# Shaping a nanobody against a DUF2922 protein

The target is a DUF2922 domain-containing protein from Campylobacterales: MRYLLNVRVDGDKKRTYPIDARDETEAKERLLTRLPPKQREGVIVDTIKIDPASLVEESPFGIYSED

The starting nanobody, numbered sequentially, is: EVQLVESGGGVVQPGGSLRLSCAASGFTISSHAMYWYRQAAGIERELIASIFSSGGTEYVDSVKGRFTISRDNSENTMYLQMNSLRAEDTGLYYCARVGWGRIPGTGSAQLTPIYWGQGTLVTVSS

Folding the sequences together gives this model.
């Protein structure tokens, strides 16, 4: 399941990390490997949401709607 | 009190294997993400393998297929099985416990202080 982690780094810089995980707890745990080492200690996770775009709408023949 | 004690390091030839242990006390090892880091001379400490509280694992590309992280919850111990060792694997290997805590008065989370072991030295030398 893909989660969107809305975080703050370097005090107040907002970023969103898409992370595939089994649950929200694992998503936070996986976040550390996505961050530059210098940003790991100070990271704040504000919200975690399921990524609605991870609900793939592909047919067996592929999706022709590119919009 | 929380303690992490690494062991199993030593001198090994290229292509050899070692198994590192990280004995945990003061907490239940499966309740946290646990990590192996390594540090070679003149280089920053590098995260190389992770085992999450769920039991999921993750590896950096340089060790994939050669290293396996695991834990034994009944012994409260994490392991790193290192196979096909190379000279560039030489370094001091640390285990670490990482946790998240709620910031009081908010819905946000931040890291709790990271607990480190003392490290165990791995030397890959011909």
């Amino acid at each position: 399941m893909r989660y969107l982690l809305n975080v703050r780094v370097d005090g107040d810089k907002k970023r969103t990390y898409p992370i595939d995980a089994r649950d929200e707890t694992e998503a936070k745990e996986r976040l550390l490997t996505r961050l530059p080492p210098k940003q790991r200690e100070g990271v704040i996770v504000d919200t975690i949401k399921i990524d609605p775009a991870s609900l793939v709408e592909e047919s067996p023949f592929g999706i022709y709607s590119e919009d | 009190e929380v303690q992490l004690v690494e062991s199993g390091g030593g001198v090994v030839q290229p292509g050899g294997s070692l198994r590192l242990s990280c004995a945990a006390s003061g907490f239940t090892i499966s309740s946290h993400a646990m990590y192996w880091y390594r540090q070679a001379a003149g280089i920053e400490r590098e995260l190389i393998a992770s085992i999450f509280s769920s039991g999921g694992t993750e590896y950096v590309d340089s060790v994939k297929g050669r290293f396996t992280i695991s834990r034994d919850n009944s012994e409260n111990t994490m392991y790193l099985q290192m196979n096909s060792l190379r000279a560039e694997d030489t370094g001091l290997y640390y285990c670490a416990r990482v946790g998240w805590g709620r910031i009081p008065g908010t819905g946000s989370a931040q890291l709790t202080p990271i607990y480190w072991g003392q490290g165990t030295l791995v030397t890959v030398s011909s």

All structures and binding outcomes here are computed, and none has been tested experimentally.

## The CDR loops against the target's helices and strand

What does F52L+S108R in the binder do to complex formation?

Prediction: It is strongly disfavoured. Originally, F52 rests against target E26, E29 and R30, and S108 hydrogen-bonds to target D46. The variant has no reliable modelled pose, so contacts cannot tell which mutation is responsible.

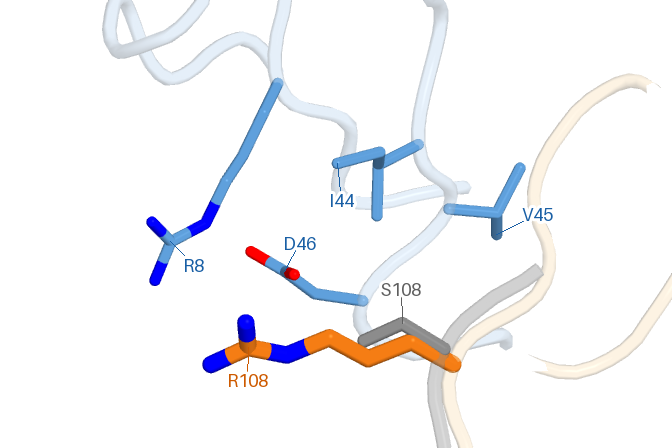
S108R near target R8, I44, V45 and D46, with the old side chain gray, the new one orange and target residues blue. Throughout, dashed lines are the polar contacts of just the one model drawn; some don't hold up in repeat predictions, and the text doesn't count them.

True or false: Y35V+S108T+A109V would outperform the starting design.

Prediction: False, it would do far worse. Y35 normally touches target L32 and hydrogen-bonds to the E29 backbone, while S108 and A109 bond to target D46 and V45. No convincing complex emerges. Losing the tyrosine's reach and hydroxyl is one possible cause.

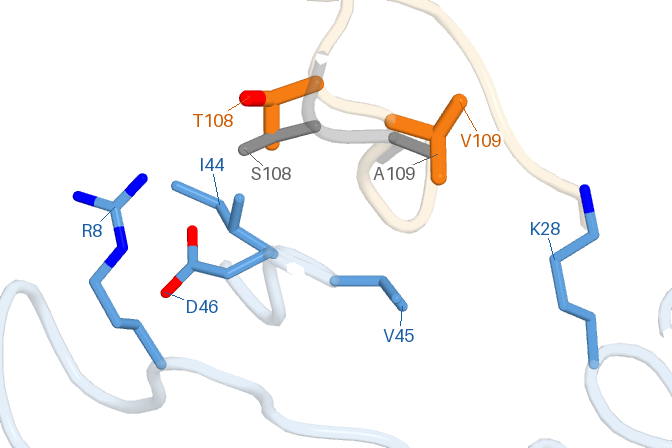
S108T and A109V beside target K28, V45 and D46.

Would you expect S53D+L111T to help the binder engage the target?

Prediction: No, it should hinder engagement. D53 trades serine's side-chain hydrogen bond to target E29 for a like charge beside it. T111 keeps contact with target L32 and adds bonds to the backbone of R40, G42 and V43, but the repulsion may outweigh them.

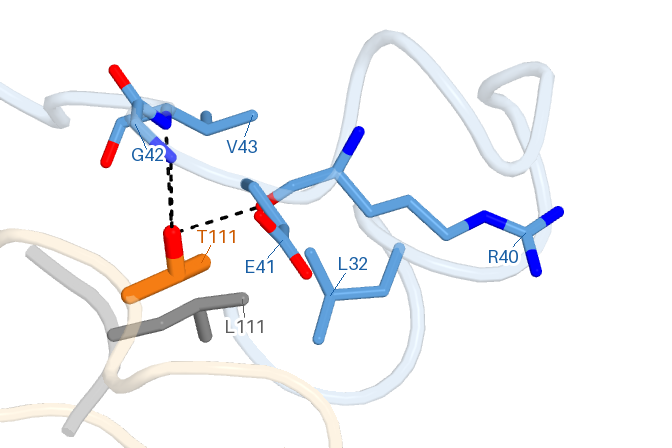
L111T among target L32, R40, G42 and V43.

Does E58Q+L111Y compromise binding?

Prediction: Yes, binding is expected to suffer severely. Neutral glutamine cannot keep the salt bridges from E58 to target R30 and R34, and tyrosine may be too bulky where L111 meets target L32. Without a dependable pose, both explanations are tentative.

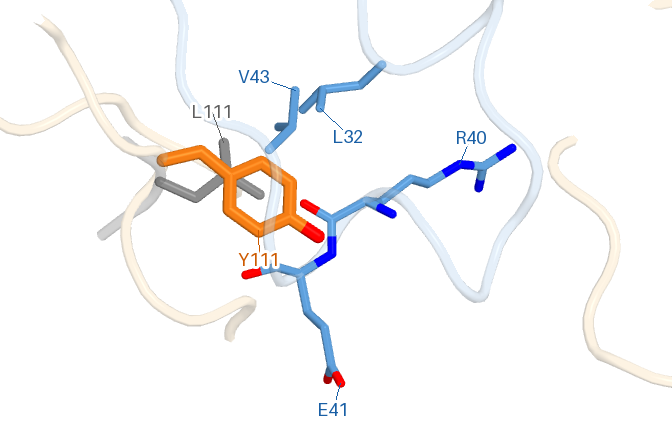
L111Y beside target L32, R40, E41 and V43.

Would H32R+F52V+S108R outcompete the starting design?

Prediction: Plausibly not; they look evenly matched. Binder R32, like the histidine, only grazes target E29, and V52 keeps the phenylalanine's packing partners. R108 forms a salt bridge with target D46 but approaches the positive R8, so the effects may cancel. The mutations are not kept.

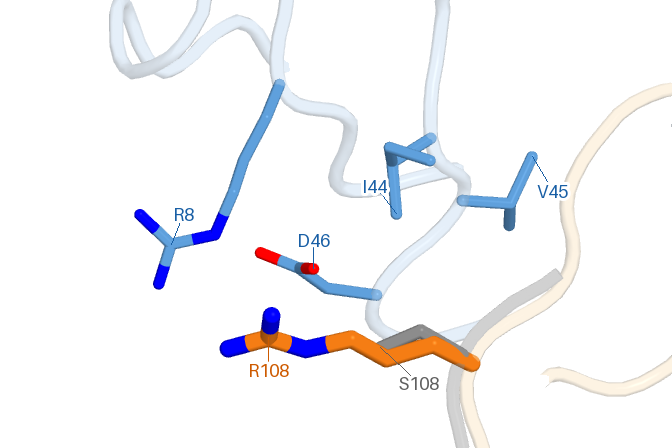
S108R with target R8, I44 and D46.

How does Q110S+L111Y affect complex formation?

Prediction: It is strongly disfavoured. Beforehand, Q110 only brushes target V43 and L111 lies against target L32; afterwards, the binder cannot be placed reliably. Both variants with Y111 fare badly, suggesting limited room, though neither isolates that mutation.

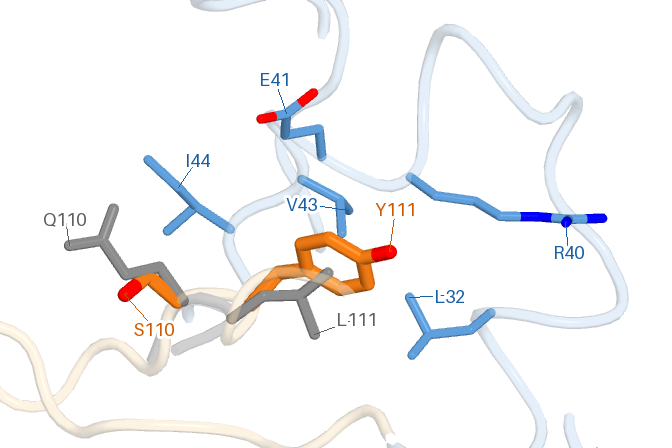
Q110S and L111Y near target L32, V43 and I44.

True or false: A33N+Y35V would bind better than the starting design.

Prediction: False, it should fall far behind. A33 sits against target E29, where asparagine may crowd it, and valine again removes the hydrogen bond from Y35 to that residue's backbone. No trustworthy pose is available to separate these possibilities.

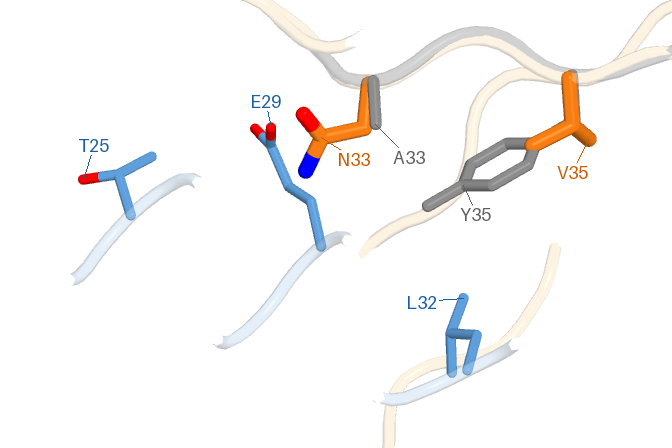
A33N+Y35V laid onto the earlier design's pose, near target T25, E29 and L32.

Would you expect A109L+L111I to help engagement?

Prediction: Yes, it should help. L109 keeps the backbone bond to target V45 and now reaches K28, whose long hydrocarbon stem plausibly suits leucine. I111 touches target V43 as well as L32. Elsewhere, binder I114 gains target E41, while W100 loses target L31. This becomes the best design so far.

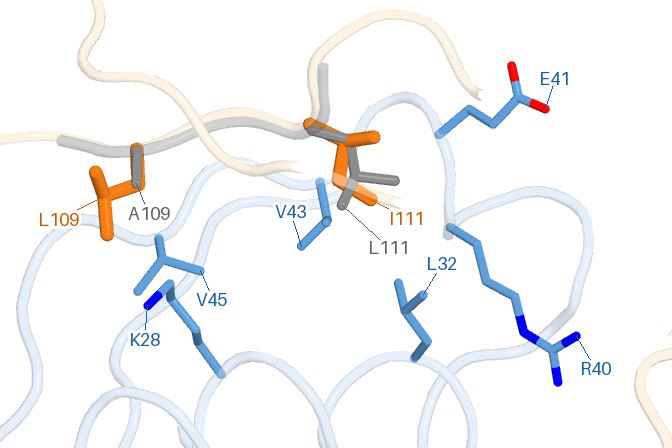
A109L and L111I with target K28, L32, V43 and V45.

## CDR2 and the helix around target E29

Does adding F52S+G55H compromise binding?

Prediction: Yes, modelled binding is much poorer. Small, polar serine probably cannot replace the packing of F52 against target E26, E29 and R30. G55 has no consistent contact, but histidine could strain its loop. The variant's placement is too uncertain to confirm either idea.

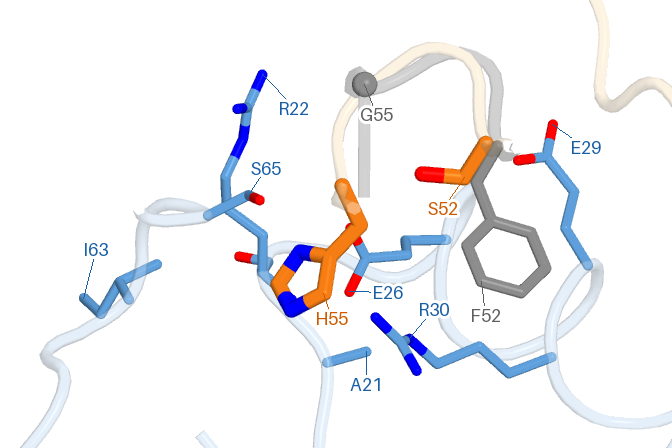
F52S+G55H laid onto the earlier design's pose, near target R22, E26, E29 and R30.

Would S53T+G107N outcompete the best design so far?

Prediction: Yes, plausibly it would. T53 preserves both of serine's hydrogen bonds to target E29 and adds packing against it, while position 107 still only skims target D46. Binder S54 gains packing with target R22, and I111 loses target L32. Threonine's extra methyl may explain the gain, though it is not tested alone. Both mutations are carried forward.

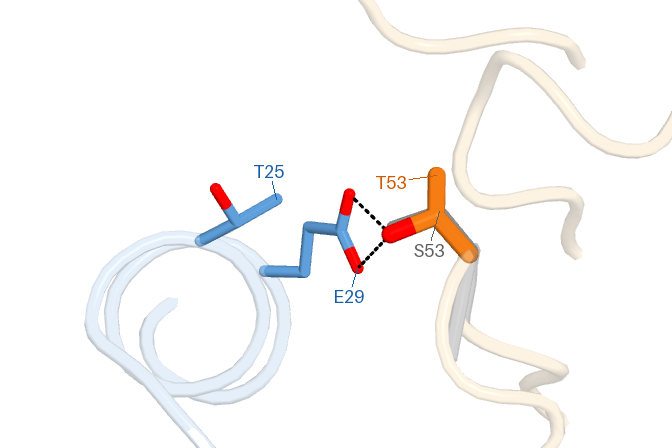
S53T beside target T25 and E29.

## CDR3 along the target's strand

What does Q110I+T112S do to complex formation?

Prediction: It is strongly disfavoured. Position 110 goes from brushing target V43 to leaning on I44, and position 112 has no stable contact either way. Binder I111 gains contacts, while S54 and I114 lose packing with target R22 and E41. These mixed changes do not explain so large a drop.

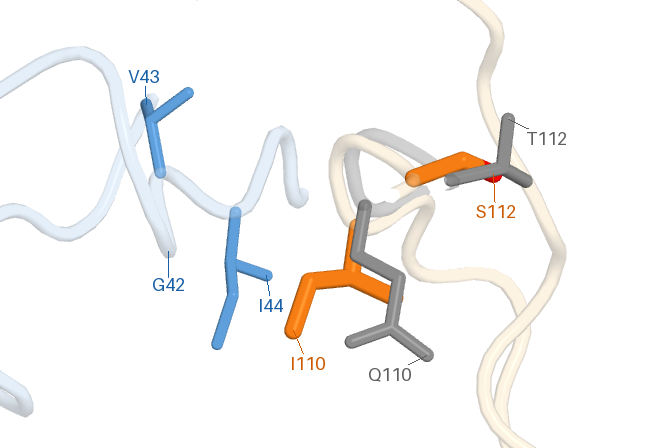
Q110I and T112S near target G42, V43 and I44.

True or false: Q110S+I111T would outperform the best design so far.

Prediction: False, it would underperform. S110 bonds to the backbone of target V43 and touches I44. T111 exchanges packing against target V43 for bonds to the R40, G42 and V43 backbone. These bonds may not repay the cost of stripping water from polar groups.

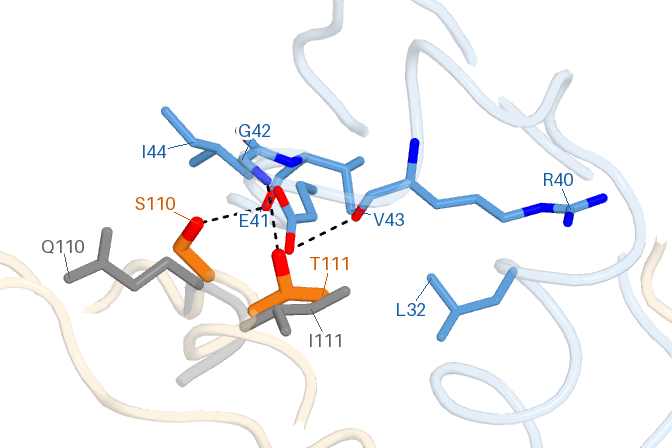
Q110S and I111T along target R40 to I44.

Would you expect G99Q+I111A+P113R to help engagement?

Prediction: Yes, it should help. A111 replaces side-chain packing with backbone pairing to target G42 and V43, perhaps because a small residue lets the chains approach. Position 99 still has no steady contact, and R113 only grazes target E41. Binder Y37, E44 and Q110 gain contacts with target R40, P37 and G42, respectively. All three mutations are kept, with no way to credit just one.

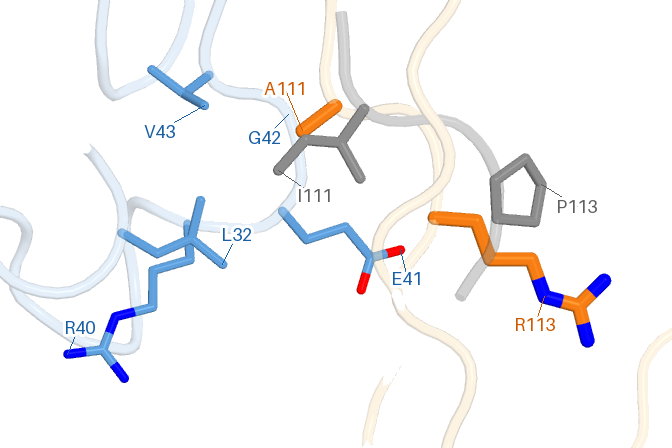
I111A and P113R near target E41, G42 and V43.

## The target's charged helix and neighbouring loops

Does E58D+L109E compromise binding?

Prediction: No, binding is expected to stay about the same. The shorter D58 loses the salt bridges to target R30 and R34 and the hydrogen bond to T33. E109 keeps its backbone bond and forms a salt bridge with target K28, possibly compensating. The best design so far is unchanged.

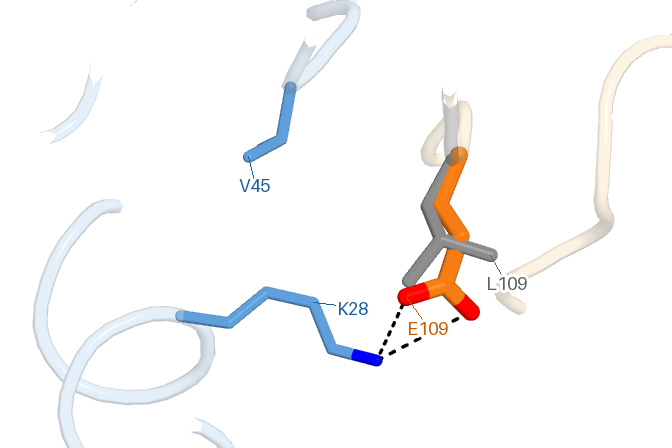
L109E beside target K28 and V45.

Would Y35E+L109F+T112H outcompete the best design so far?

Prediction: No, plausibly it would lose by a wide margin. E35 gives up the tyrosine's contacts with target E29 and L32. F109 retains leucine's contacts, and position 112 still just skims target E41. Losing Y35 is the likeliest cause, consistent with both Y35V variants.

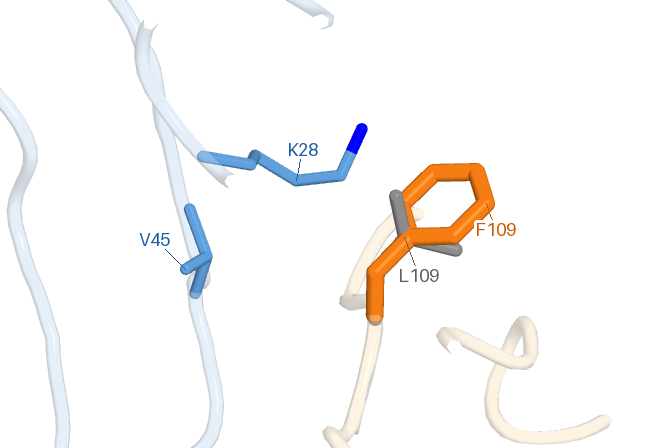
L109F beside target K28 and V45.

How does F52L+T112A affect complex formation?

Prediction: It is strongly disfavoured. L52 still meets target E26, E29 and R30, and position 112 remains peripheral, but binder S54 loses its backbone bond to target R22. Both F52L variants fare badly whereas the F52V variant ties, so shape may matter more than size. The contacts leave the cause unclear.

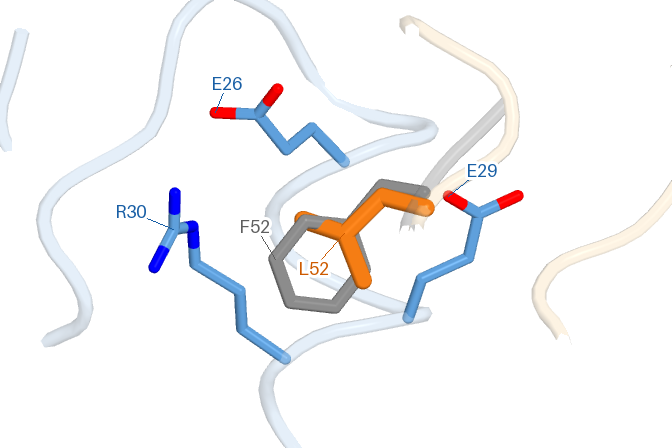
F52L against target E26, E29 and R30.

True or false: S54T+T112D would outperform the best design so far.

Prediction: False, the two would roughly tie. T54 keeps the hydrogen bond to target E26 and rests against R22 and E26, perhaps offsetting its lost backbone bond to R22. D112 remains at the fringe of target E41, and binder E44 loses target P37. Neither mutation is kept.

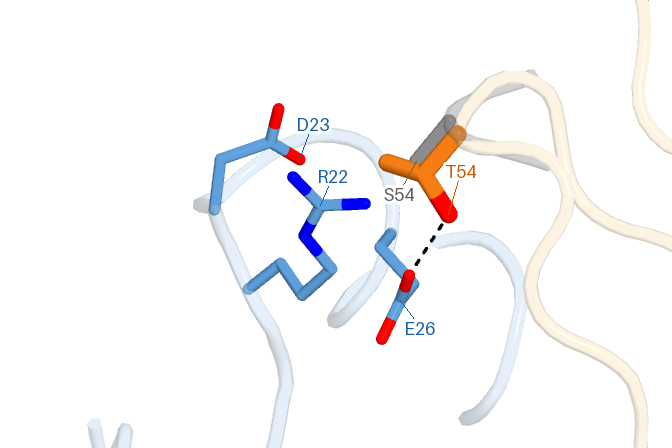
S54T near target R22, D23 and E26.

## The whole interface

The best design overall carries S53T+G99Q+G107N+A109L+L111A+P113R. It has a confidently modelled interface and is predicted to bind far better than the starting design.

Its sequence is: EVQLVESGGGVVQPGGSLRLSCAASGFTISSHAMYWYRQAAGIERELIASIFTSGGTEYVDSVKGRFTISRDNSENTMYLQMNSLRAEDTGLYYCARVQWGRIPGTNSLQATRIYWGQGTLVTVSS

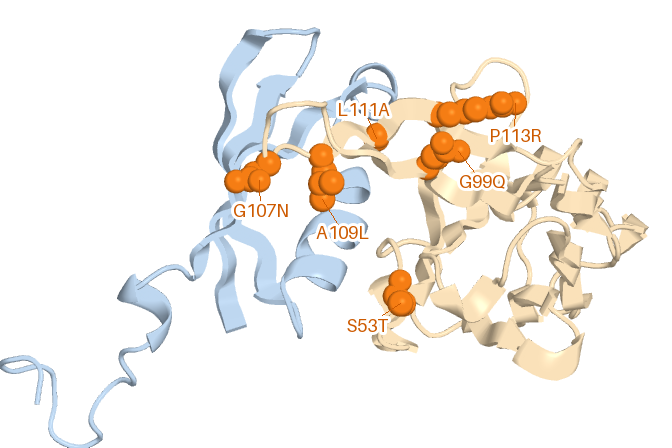
The final complex, with the target pale blue, the binder pale orange and side chains that differ from the start as orange spheres.

Against the target's helix, the predictions favour keeping binder Y35 and F52, although valine at 52 is tolerated in one combination. Small hydroxyl side chains at 53 and 54 suit target E29 and E26, and binder E58 complements target R30 and R34.

Along the target's strand, they favour hydrophobic packing from binder W100 and I103, a hydrogen bond from S108, and backbone pairing from 109 and 111. Position 109 appears to suit a side chain that reaches target K28, such as leucine, and 111 a compact nonpolar one, such as alanine.

The predictions argue against replacing Y35 or Q110, and against leucine or serine at 52, aspartate at 53, and tyrosine or threonine at 111. Extra hydrogen bonds alone do not ensure a better design. Because every variant combines mutations, each of these preferences remains an inference.